# Reading a nanobody interface with a cupin domain protein

The target is a cupin type-2 domain-containing protein from unclassified Candidatus Bathyarchaeota, possibly just one domain of it.

Target sequence: MVSQDRESVFRRTDNKANATTDTTKIDFFEIHPNFKVRVVGNGSNMTMIYLIAQPGATLPEHKHPHEHLGYCLKGEGTFRIGDETYAIRKDHSFTIPPNIPHSLKITSKEEYVAIEVFSPSRPDLLRKTFKPEETK

The binder is a 118-residue nanobody (VHH), numbered sequentially along its chain and not by an antibody scheme.

Starting binder sequence: QVQLVETGGGLVQPGGSLKLSCAASGSISNIDLWGWYRQAPGKQRELVATMSNGGLIESEDSVKGRFTISRDNAKNTVYLQMNSLKPEDTAVYYCNAIILVNGARRYWGQGTQVTVSS

Structure prediction before any mutation:
Amino acid sequence: MVSQDRESVFRRTDNKANATTDTTKIDFFEIHPNFKVRVVGNGSNMTMIYLIAQPGATLPEHKHPHEHLGYCLKGEGTFRIGDETYAIRKDHSFTIPPNIPHSLKITSKEEYVAIEVFSPSRPDLLRKTFKPEETK
Amino acid sequence: QVQLVETGGGLVQPGGSLKLSCAASGSISNIDLWGWYRQAPGKQRELVATMSNGGLIESEDSVKGRFTISRDNAKNTVYLQMNSLKPEDTAVYYCNAIILVNGARRYWGQGTQVTVSS
Repeated sequence: MVSQDRESVFRRTDNKANATTDTTKIDFFEIHPNFKVRVVGNGSNMTMIYLIAQPGATLPEHKHPHEHLGYCLKGEGTFRIGDETYAIRKDHSFTIPPNIPHSLKITSKEEYVAIEVFSPSRPDLLRKTFKPEETK
Repeated sequence: QVQLVETGGGLVQPGGSLKLSCAASGSISNIDLWGWYRQAPGKQRELVATMSNGGLIESEDSVKGRFTISRDNAKNTVYLQMNSLKPEDTAVYYCNAIILVNGARRYWGQGTQVTVSS
């Protein structure tokens, strides 16, 4: 028999369409000169960013407590992860354990593009992606 | 769209307490980051405290130990418990929410005045 009360249940089901995001309207911010990112996904335990970097740019050595995964969509670079050096290019992925120092140099003549995921989540990156507007 | 409404501001003596509330209404999705900001006369708006959807909390050093951010997800409401209030806490307090889904943007409330004076 048809149920009239399914709208409250389907409100939660209708909100599943709200679990996707058109990221084309999300602004970038620069995390470092010639490296810009935007948050494109965020859950309680993970944050996903979209990163674009310019040819020749270097992201200096740093570390963070977050486990860090990535996938290269375009371009090429050289990762230093811990004491080892790795090439990364289209369709390569990387895994950086918590607190392991790493750096990235873009070696391609084209832009480097990657998707990266952090766990635990990165609310600091959310705040930077969605900067507060200044008041007059 | 989403509307944020703050309540709980007012006039209070130094050393007193206030609890601010901010309720979100409208086309509500999961709130990715709750925030409280404040703006004192003649000053820039500054961050006070944030809480992520996973419960991670950040607070400004000047309010640590005195202000506590909390939430009730069932009510889409965030709170700011303000204790040991000082005259320098006088400001308009703004609720803020970042929602990544459906238009991926930051929302602001209209603000609530907190005045701490003798």

The site on the target includes a loop around Ala19, a strand and loop from Val39 to Ser44, and a helix carrying Pro123, Leu126 and Arg127, followed by a loop with Phe130 and Pro132. The binder meets it with all three CDR loops and some framework residues.

All structures and binding outcomes here are computed, and none has been tested by experiment. Each mutant is built from, and compared with, the best design so far, called the working design.

## L33S

Does L33S help or hurt?

Result: It is predicted to hurt badly.

Leu33, in the binder's CDR1, rests against target Arg127. With serine there, no reliable bound structure emerges. Arginine has a long hydrocarbon stem that leucine can cover, and serine is probably too small and polar to do so. Leucine stays.

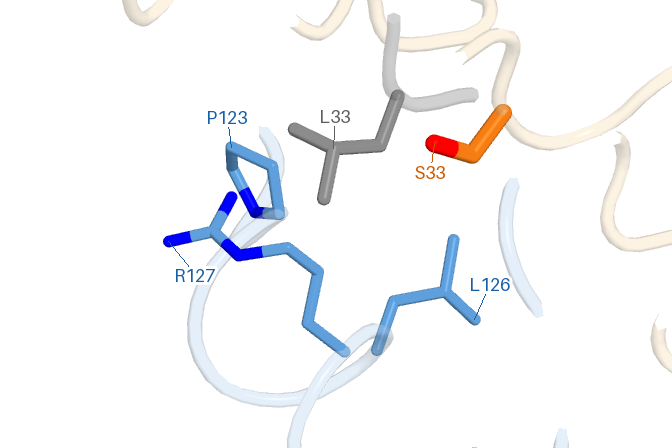
L33S beside target Pro123, Leu126 and Arg127, with the old side chain gray, the new one orange and target residues blue. In every panel, a dashed line is a polar contact in that particular model; the text goes by what most predictions agree on, which may be fewer bonds.

## S29A and L100E

Should we expect S29A with L100E to boost binding?

Result: No, expect a steep decline.

The binder's Ser29 in CDR1 has no steady contact. Its Leu100 in CDR3 lies against target Gly41, Asn42 and Phe130, with a backbone hydrogen bond to Thr21. The mutant cannot be placed with confidence. Burying a charged glutamate is the likelier problem, though the mutations are not separated. Both are dropped.

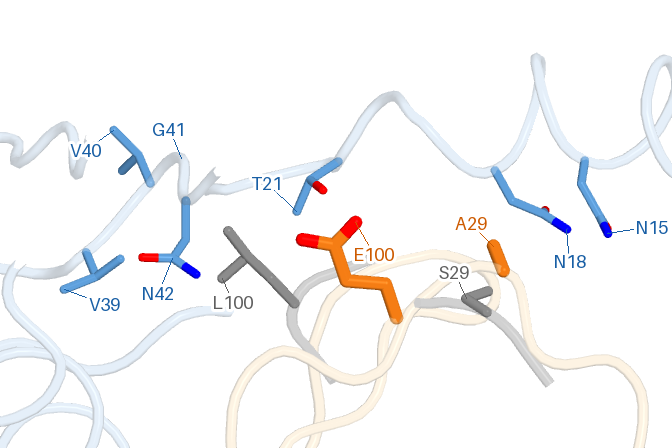
L100E and S29A, laid onto the earlier design's pose, near target Asn18, Thr21, Gly41 and Asn42.

## S29F and L100I

Is the S29F and L100I mutant a gain or a loss for binding?

Result: A predicted gain.

Where serine had no steady partner, the binder's Phe29 reaches target Ala17 and Ala19. Its Ile100 keeps leucine's contacts and adds target Leu126. The binder shifts, bringing its Asn53 to target Gly43 and its Val101 to target Thr20, while its Ala104 leaves target Phe130. Extra nonpolar contact may explain the gain, but this mutant cannot apportion the credit. Both mutations join the working design.

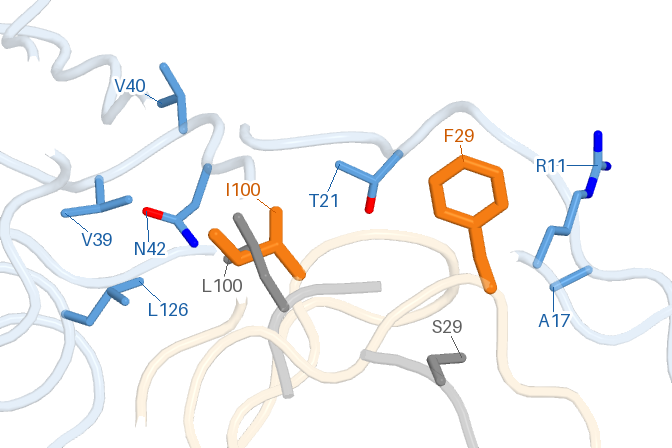
L100I and S29F among target Ala17, Thr21, Asn42 and Leu126.

## I98M

Does I98M make the binder bind better?

Result: No, modelled binding is far worse.

Ile98 in the binder's CDR3 sits against target Leu126 and Phe130. Methionine keeps both and adds Arg127, but the pose moves. Although new hydrogen bonds form elsewhere, binder Phe29 loses target Ala19 and framework Tyr37 loses target Pro132. The longer, more flexible chain may seat the binder less well. Isoleucine stays.

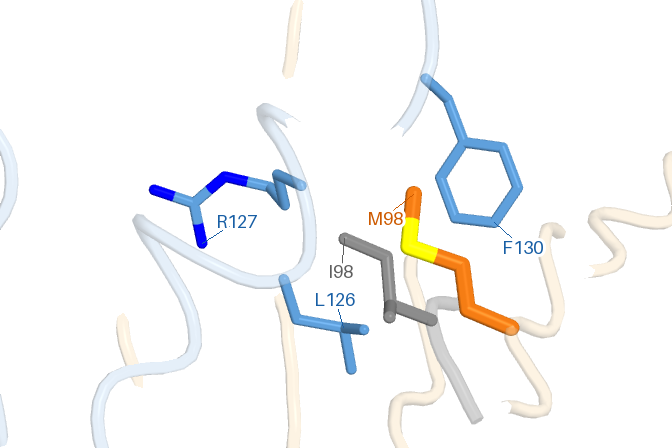
I98M against target Leu126, Arg127 and Phe130.

## G54S

Would G54S hurt how the binder sticks to the target?

Result: Yes, it is predicted to hurt.

Gly54 in the binder's CDR2 only grazes target Ser44. Serine makes fuller contact, and binder Ser52 gains target Pro123, so the contacts do not explain the decline. The loop may need a backbone shape that glycine adopts more easily. The mutation is dropped.

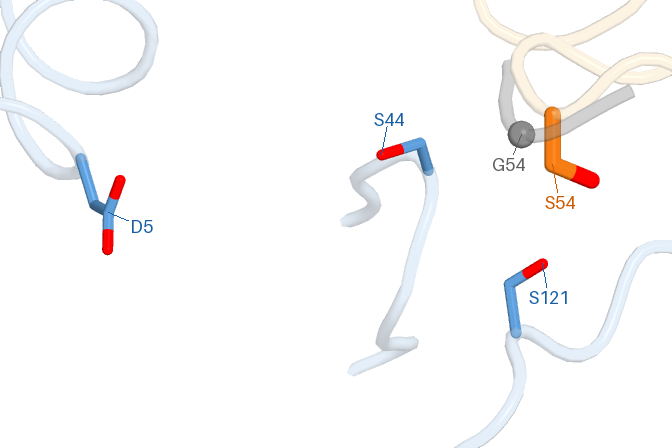
G54S near target Asp5, Ser44 and Ser121.

## G55R

What is the expected affinity change for G55R?

Result: A predicted decrease.

Neither glycine nor arginine at this CDR2 position holds a steady contact with the target, and binder Ala104 even regains target Phe130. The contacts offer no cause, though lost glycine flexibility is again possible. Gly55 is kept.

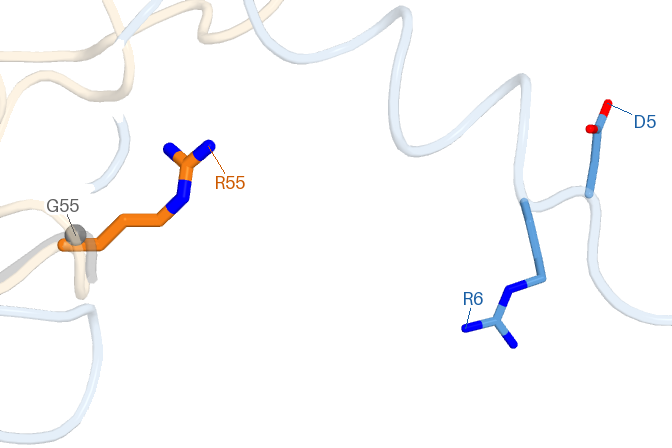
G55R with target Asp5 and Arg6.

## L33I

Does L33I help or hurt?

Result: It hurts, in the prediction.

The binder's Leu33 now touches target Leu126 and Arg127. Isoleucine trades Arg127 for Pro123, and the binder shifts: its Ile100 loses target Asn42 and Leu126, and its Val101 loses target Thr20. Isoleucine branches closer to the backbone, so shape seems to matter here as well as greasiness. Leucine stays.

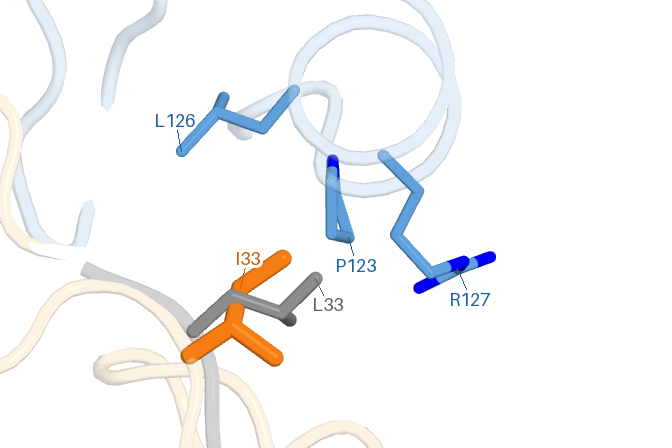
L33I beside target Pro123, Leu126 and Arg127.

## N102S

Should we expect N102S to boost binding?

Result: Yes, a boost is predicted.

Asn102 in the binder's CDR3 brushes target Asn18, Thr20 and Thr21, whereas serine has no steady contact. Elsewhere, binder Asp32 gains target Leu126 and binder Ser52 gains target Pro123. Trimming a side chain that contributes little may let the rest settle, although the link is indirect. N102S is carried forward.

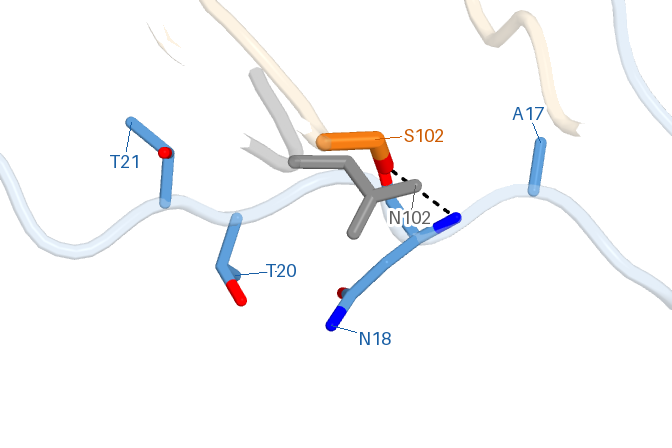
N102S near target Asn18, Thr20 and Thr21.

## F29S and R106Q

Is F29S with R106Q a gain or a loss?

Result: A large predicted loss.

Serine at binder position 29 gives up target Ala17 and Ala19. In CDR3, Arg106 hydrogen-bonds to the backbone of target Phe130 and leans on Pro132, while the shorter glutamine merely touches Phe130. The pose shifts too. With two sets of contacts weakened together, neither mutation can take the blame alone, and neither is kept.

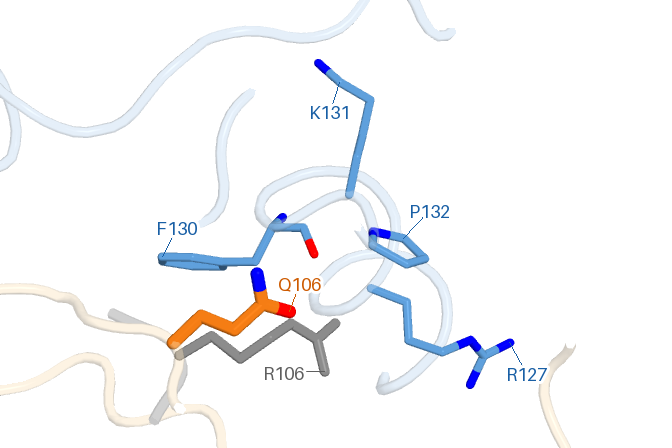
R106Q beside target Phe130, Lys131 and Pro132.

## V101L

Does V101L make the binder bind better?

Result: Yes, predicted binding goes up.

Val101 in the binder's CDR3 lies on target Ala19 and Thr20. Leucine holds both and extends to Thr21, with no contacts changing elsewhere. Its extra length probably covers more of the methyl-bearing side chains on this loop. V101L enters the working design.

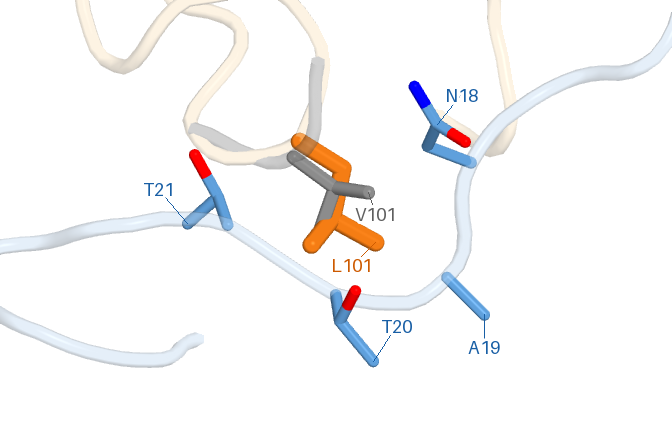
V101L along target Ala19, Thr20 and Thr21.

## F29S

Would F29S on its own hurt binding?

Result: Yes, the prediction is weaker binding.

The binder's Phe29 now spans target Val9, Asn18 and Ala19. Serine replaces this with a hydrogen bond to the Asn18 backbone, and binder Leu101 also bonds to that residue. These polar links apparently cannot make up for the ring's broad contact. This mutant isolates a benefit of Phe29, which stays.

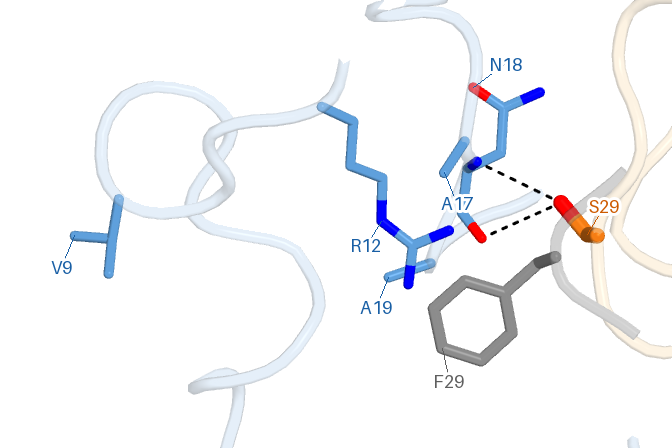
F29S near target Val9, Asn18 and Ala19.

## L33R and L56E

What is the expected affinity change for L33R with L56E?

Result: A large predicted decrease.

The binder's Leu33 lies on target Arg127. Arginine there touches Leu126 instead and puts its positive charge close to that of Arg127. In CDR2, Glu56 keeps leucine's contact with target Pro123, but offers a charge to a nonpolar ring. Repulsion and poorer packing could both contribute, and both mutations are dropped.

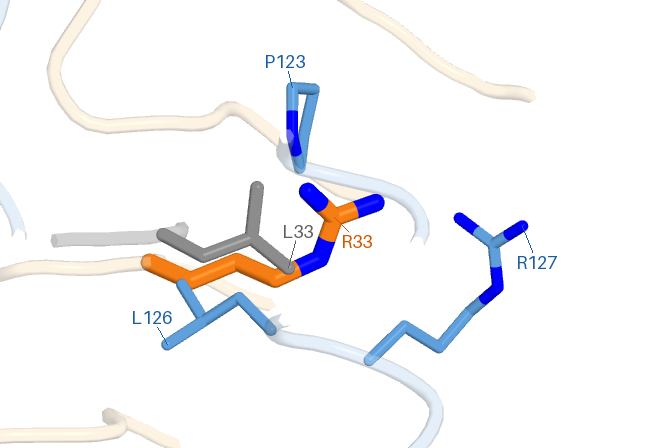
L33R beside target Pro123, Leu126 and Arg127.

## D32T

Does D32T help or hurt?

Result: It is predicted to hurt a great deal.

Asp32 in the binder's CDR1 hydrogen-bonds to target Asn42 and also touches Leu126. Threonine touches both but loses the bond. The pose shifts, and new bonds from binder Asn53 to target Asn42 do not compensate. Aspartate's carboxylate probably helps fix the binder's position, and it stays.

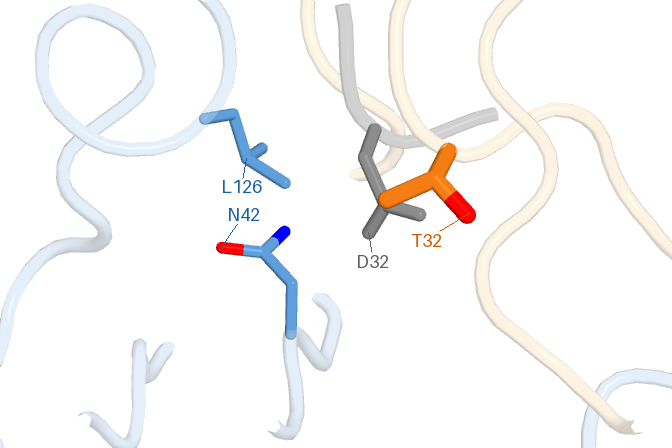
D32T with target Asn42 and Leu126.

## R105K

Should we expect R105K to boost binding?

Result: No, expect essentially no change.

Arginine and lysine at this CDR3 position both just skim target Phe130. Binder Ile100 loses its contact with target Asn42 at no evident cost. A swap that keeps the charge at the interface's edge seems tolerated, but the working design retains Arg105.

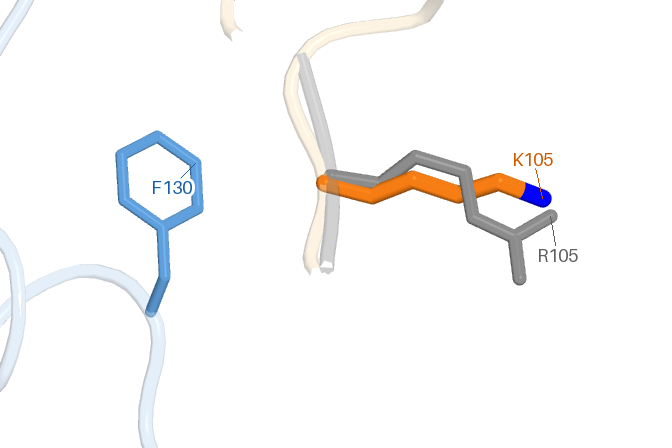
R105K near target Phe130.

## I98V

Is I98V a gain or a loss?

Result: A loss, as modelled.

The binder's Ile98 bridges target Leu126 and Phe130. Valine, one carbon smaller, reaches only Phe130. Since the longer methionine also fares worse, this spot appears to need a close match in size and shape. Isoleucine stays.

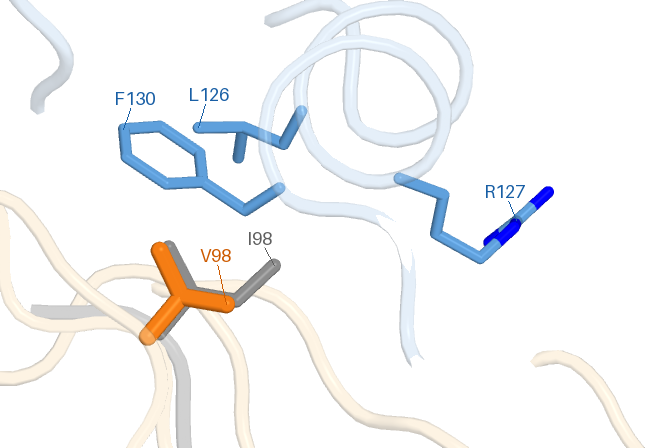
I98V against target Leu126, Arg127 and Phe130.

## N53L and I98D

Does N53L with I98D make the binder bind better?

Result: No, it is predicted to bind far worse.

In the binder's CDR2, Leu53 keeps asparagine's contacts with target Gly43 and Ser44. Binder Asp98 loses target Leu126 and sets a charge against Phe130. The pose shifts, parting binder Tyr37 from target Pro132. Given the sensitivity of position 98, aspartate is the likelier cause, but N53L is not tested alone. Neither is kept.

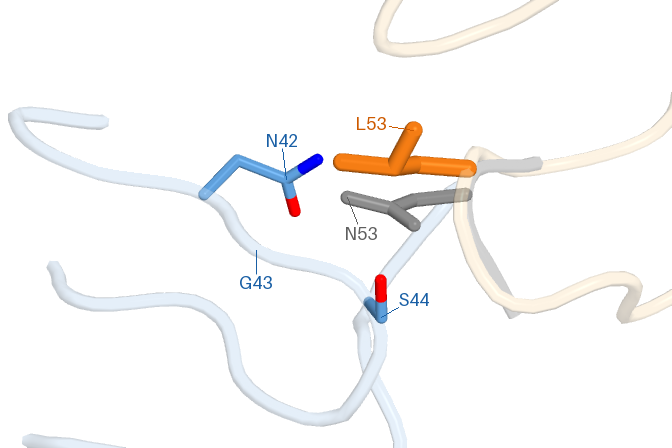
N53L beside target Asn42, Gly43 and Ser44.

## F29Y and D32R

Would F29Y with D32R hurt binding?

Result: Yes, it is predicted to hurt severely.

No trustworthy complex is found. Tyrosine adds a hydroxyl to the binder ring that covers target Val9, Asn18 and Ala19. Arginine replaces the binder aspartate bonded to target Asn42 with a long, oppositely charged chain. That looks the more disruptive change, though the two effects cannot be separated. Both are dropped.

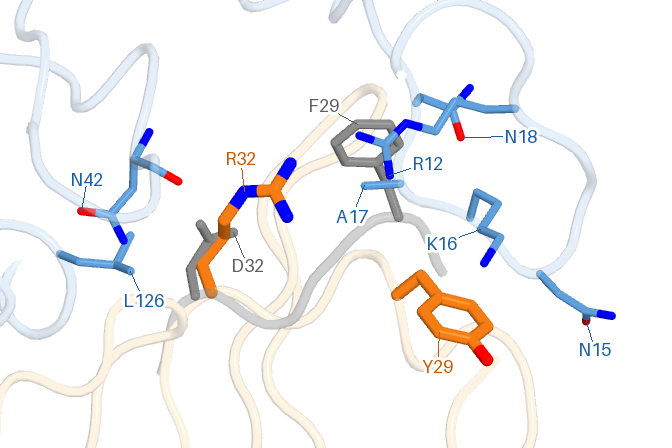
F29Y and D32R among target Arg12, Asn18, Asn42 and Leu126.

## D32Y

What is the expected affinity change for D32Y?

Result: A sharp predicted decrease.

With tyrosine alone replacing the binder's Asp32, there is again no dependable pose. The ring may be too bulky for the space by target Asn42 and Leu126. Like threonine and arginine, it also lacks the carboxylate that bonds to Asn42. Aspartate stays.

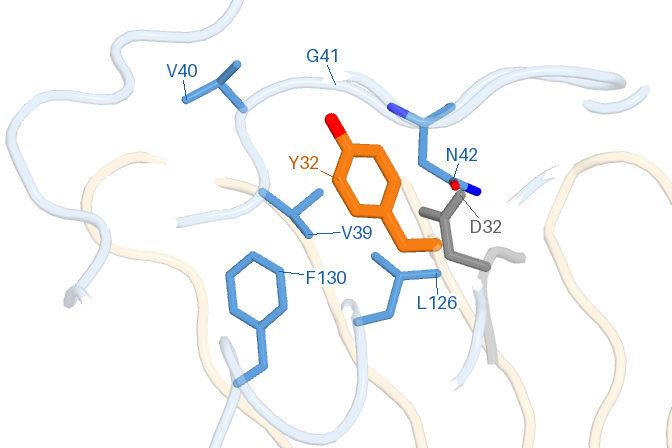
D32Y near target Gly41, Asn42, Leu126 and Phe130.

## The final design

The best design overall carries S29F, L100I, V101L and N102S. Its predicted binding is far better than the starting binder's, and its interface is modelled with confidence.

Final binder sequence: QVQLVETGGGLVQPGGSLKLSCAASGSIFNIDLWGWYRQAPGKQRELVATMSNGGLIESEDSVKGRFTISRDNAKNTVYLQMNSLKPEDTAVYYCNAIIILSGARRYWGQGTQVTVSS

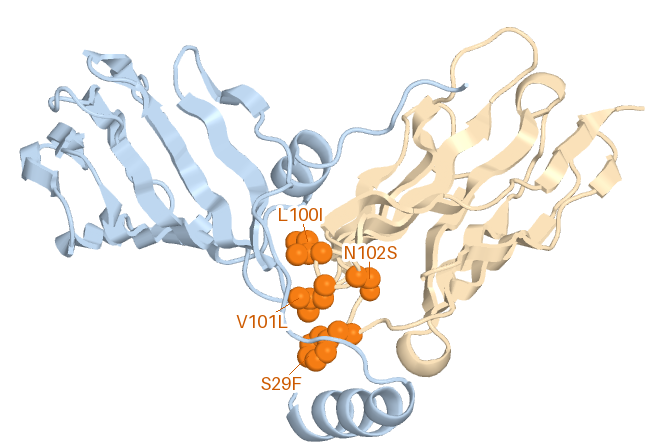
The whole final complex, with the target pale blue, the binder pale orange and side chains that differ from the start as orange spheres.

## What this target wants

The predictions favor well-fitted nonpolar side chains at the binder's core positions: Leu33 against target Arg127, and Ile98 across target Leu126 and Phe130. Binder Ile100 lies over target Gly41, Asn42 and Phe130, though its advantage over leucine is never isolated. Toward the target's Ala19 loop, larger hydrophobic residues are favored, namely phenylalanine at binder position 29 and leucine at 101, with a small serine at 102.

Among the binder's polar residues, Asp32, bonded to target Asn42, has the clearest support. The final model also pairs binder Arg106 with the target's Phe130 backbone and binder Glu58 with target Arg127, while framework Tyr37 and Trp108 cover target Pro132. None of these four is tested individually.

The predictions argue against replacing the binder's Asp32, Gly54 or Gly55, and against even conservative swaps at 33 and 98. Every mutant that puts a charge at binder position 33, 56, 98 or 100 fares far worse, although each carries a second mutation. Added contacts alone do not ensure a predicted gain, so check what each mutation costs across the rest of the interface.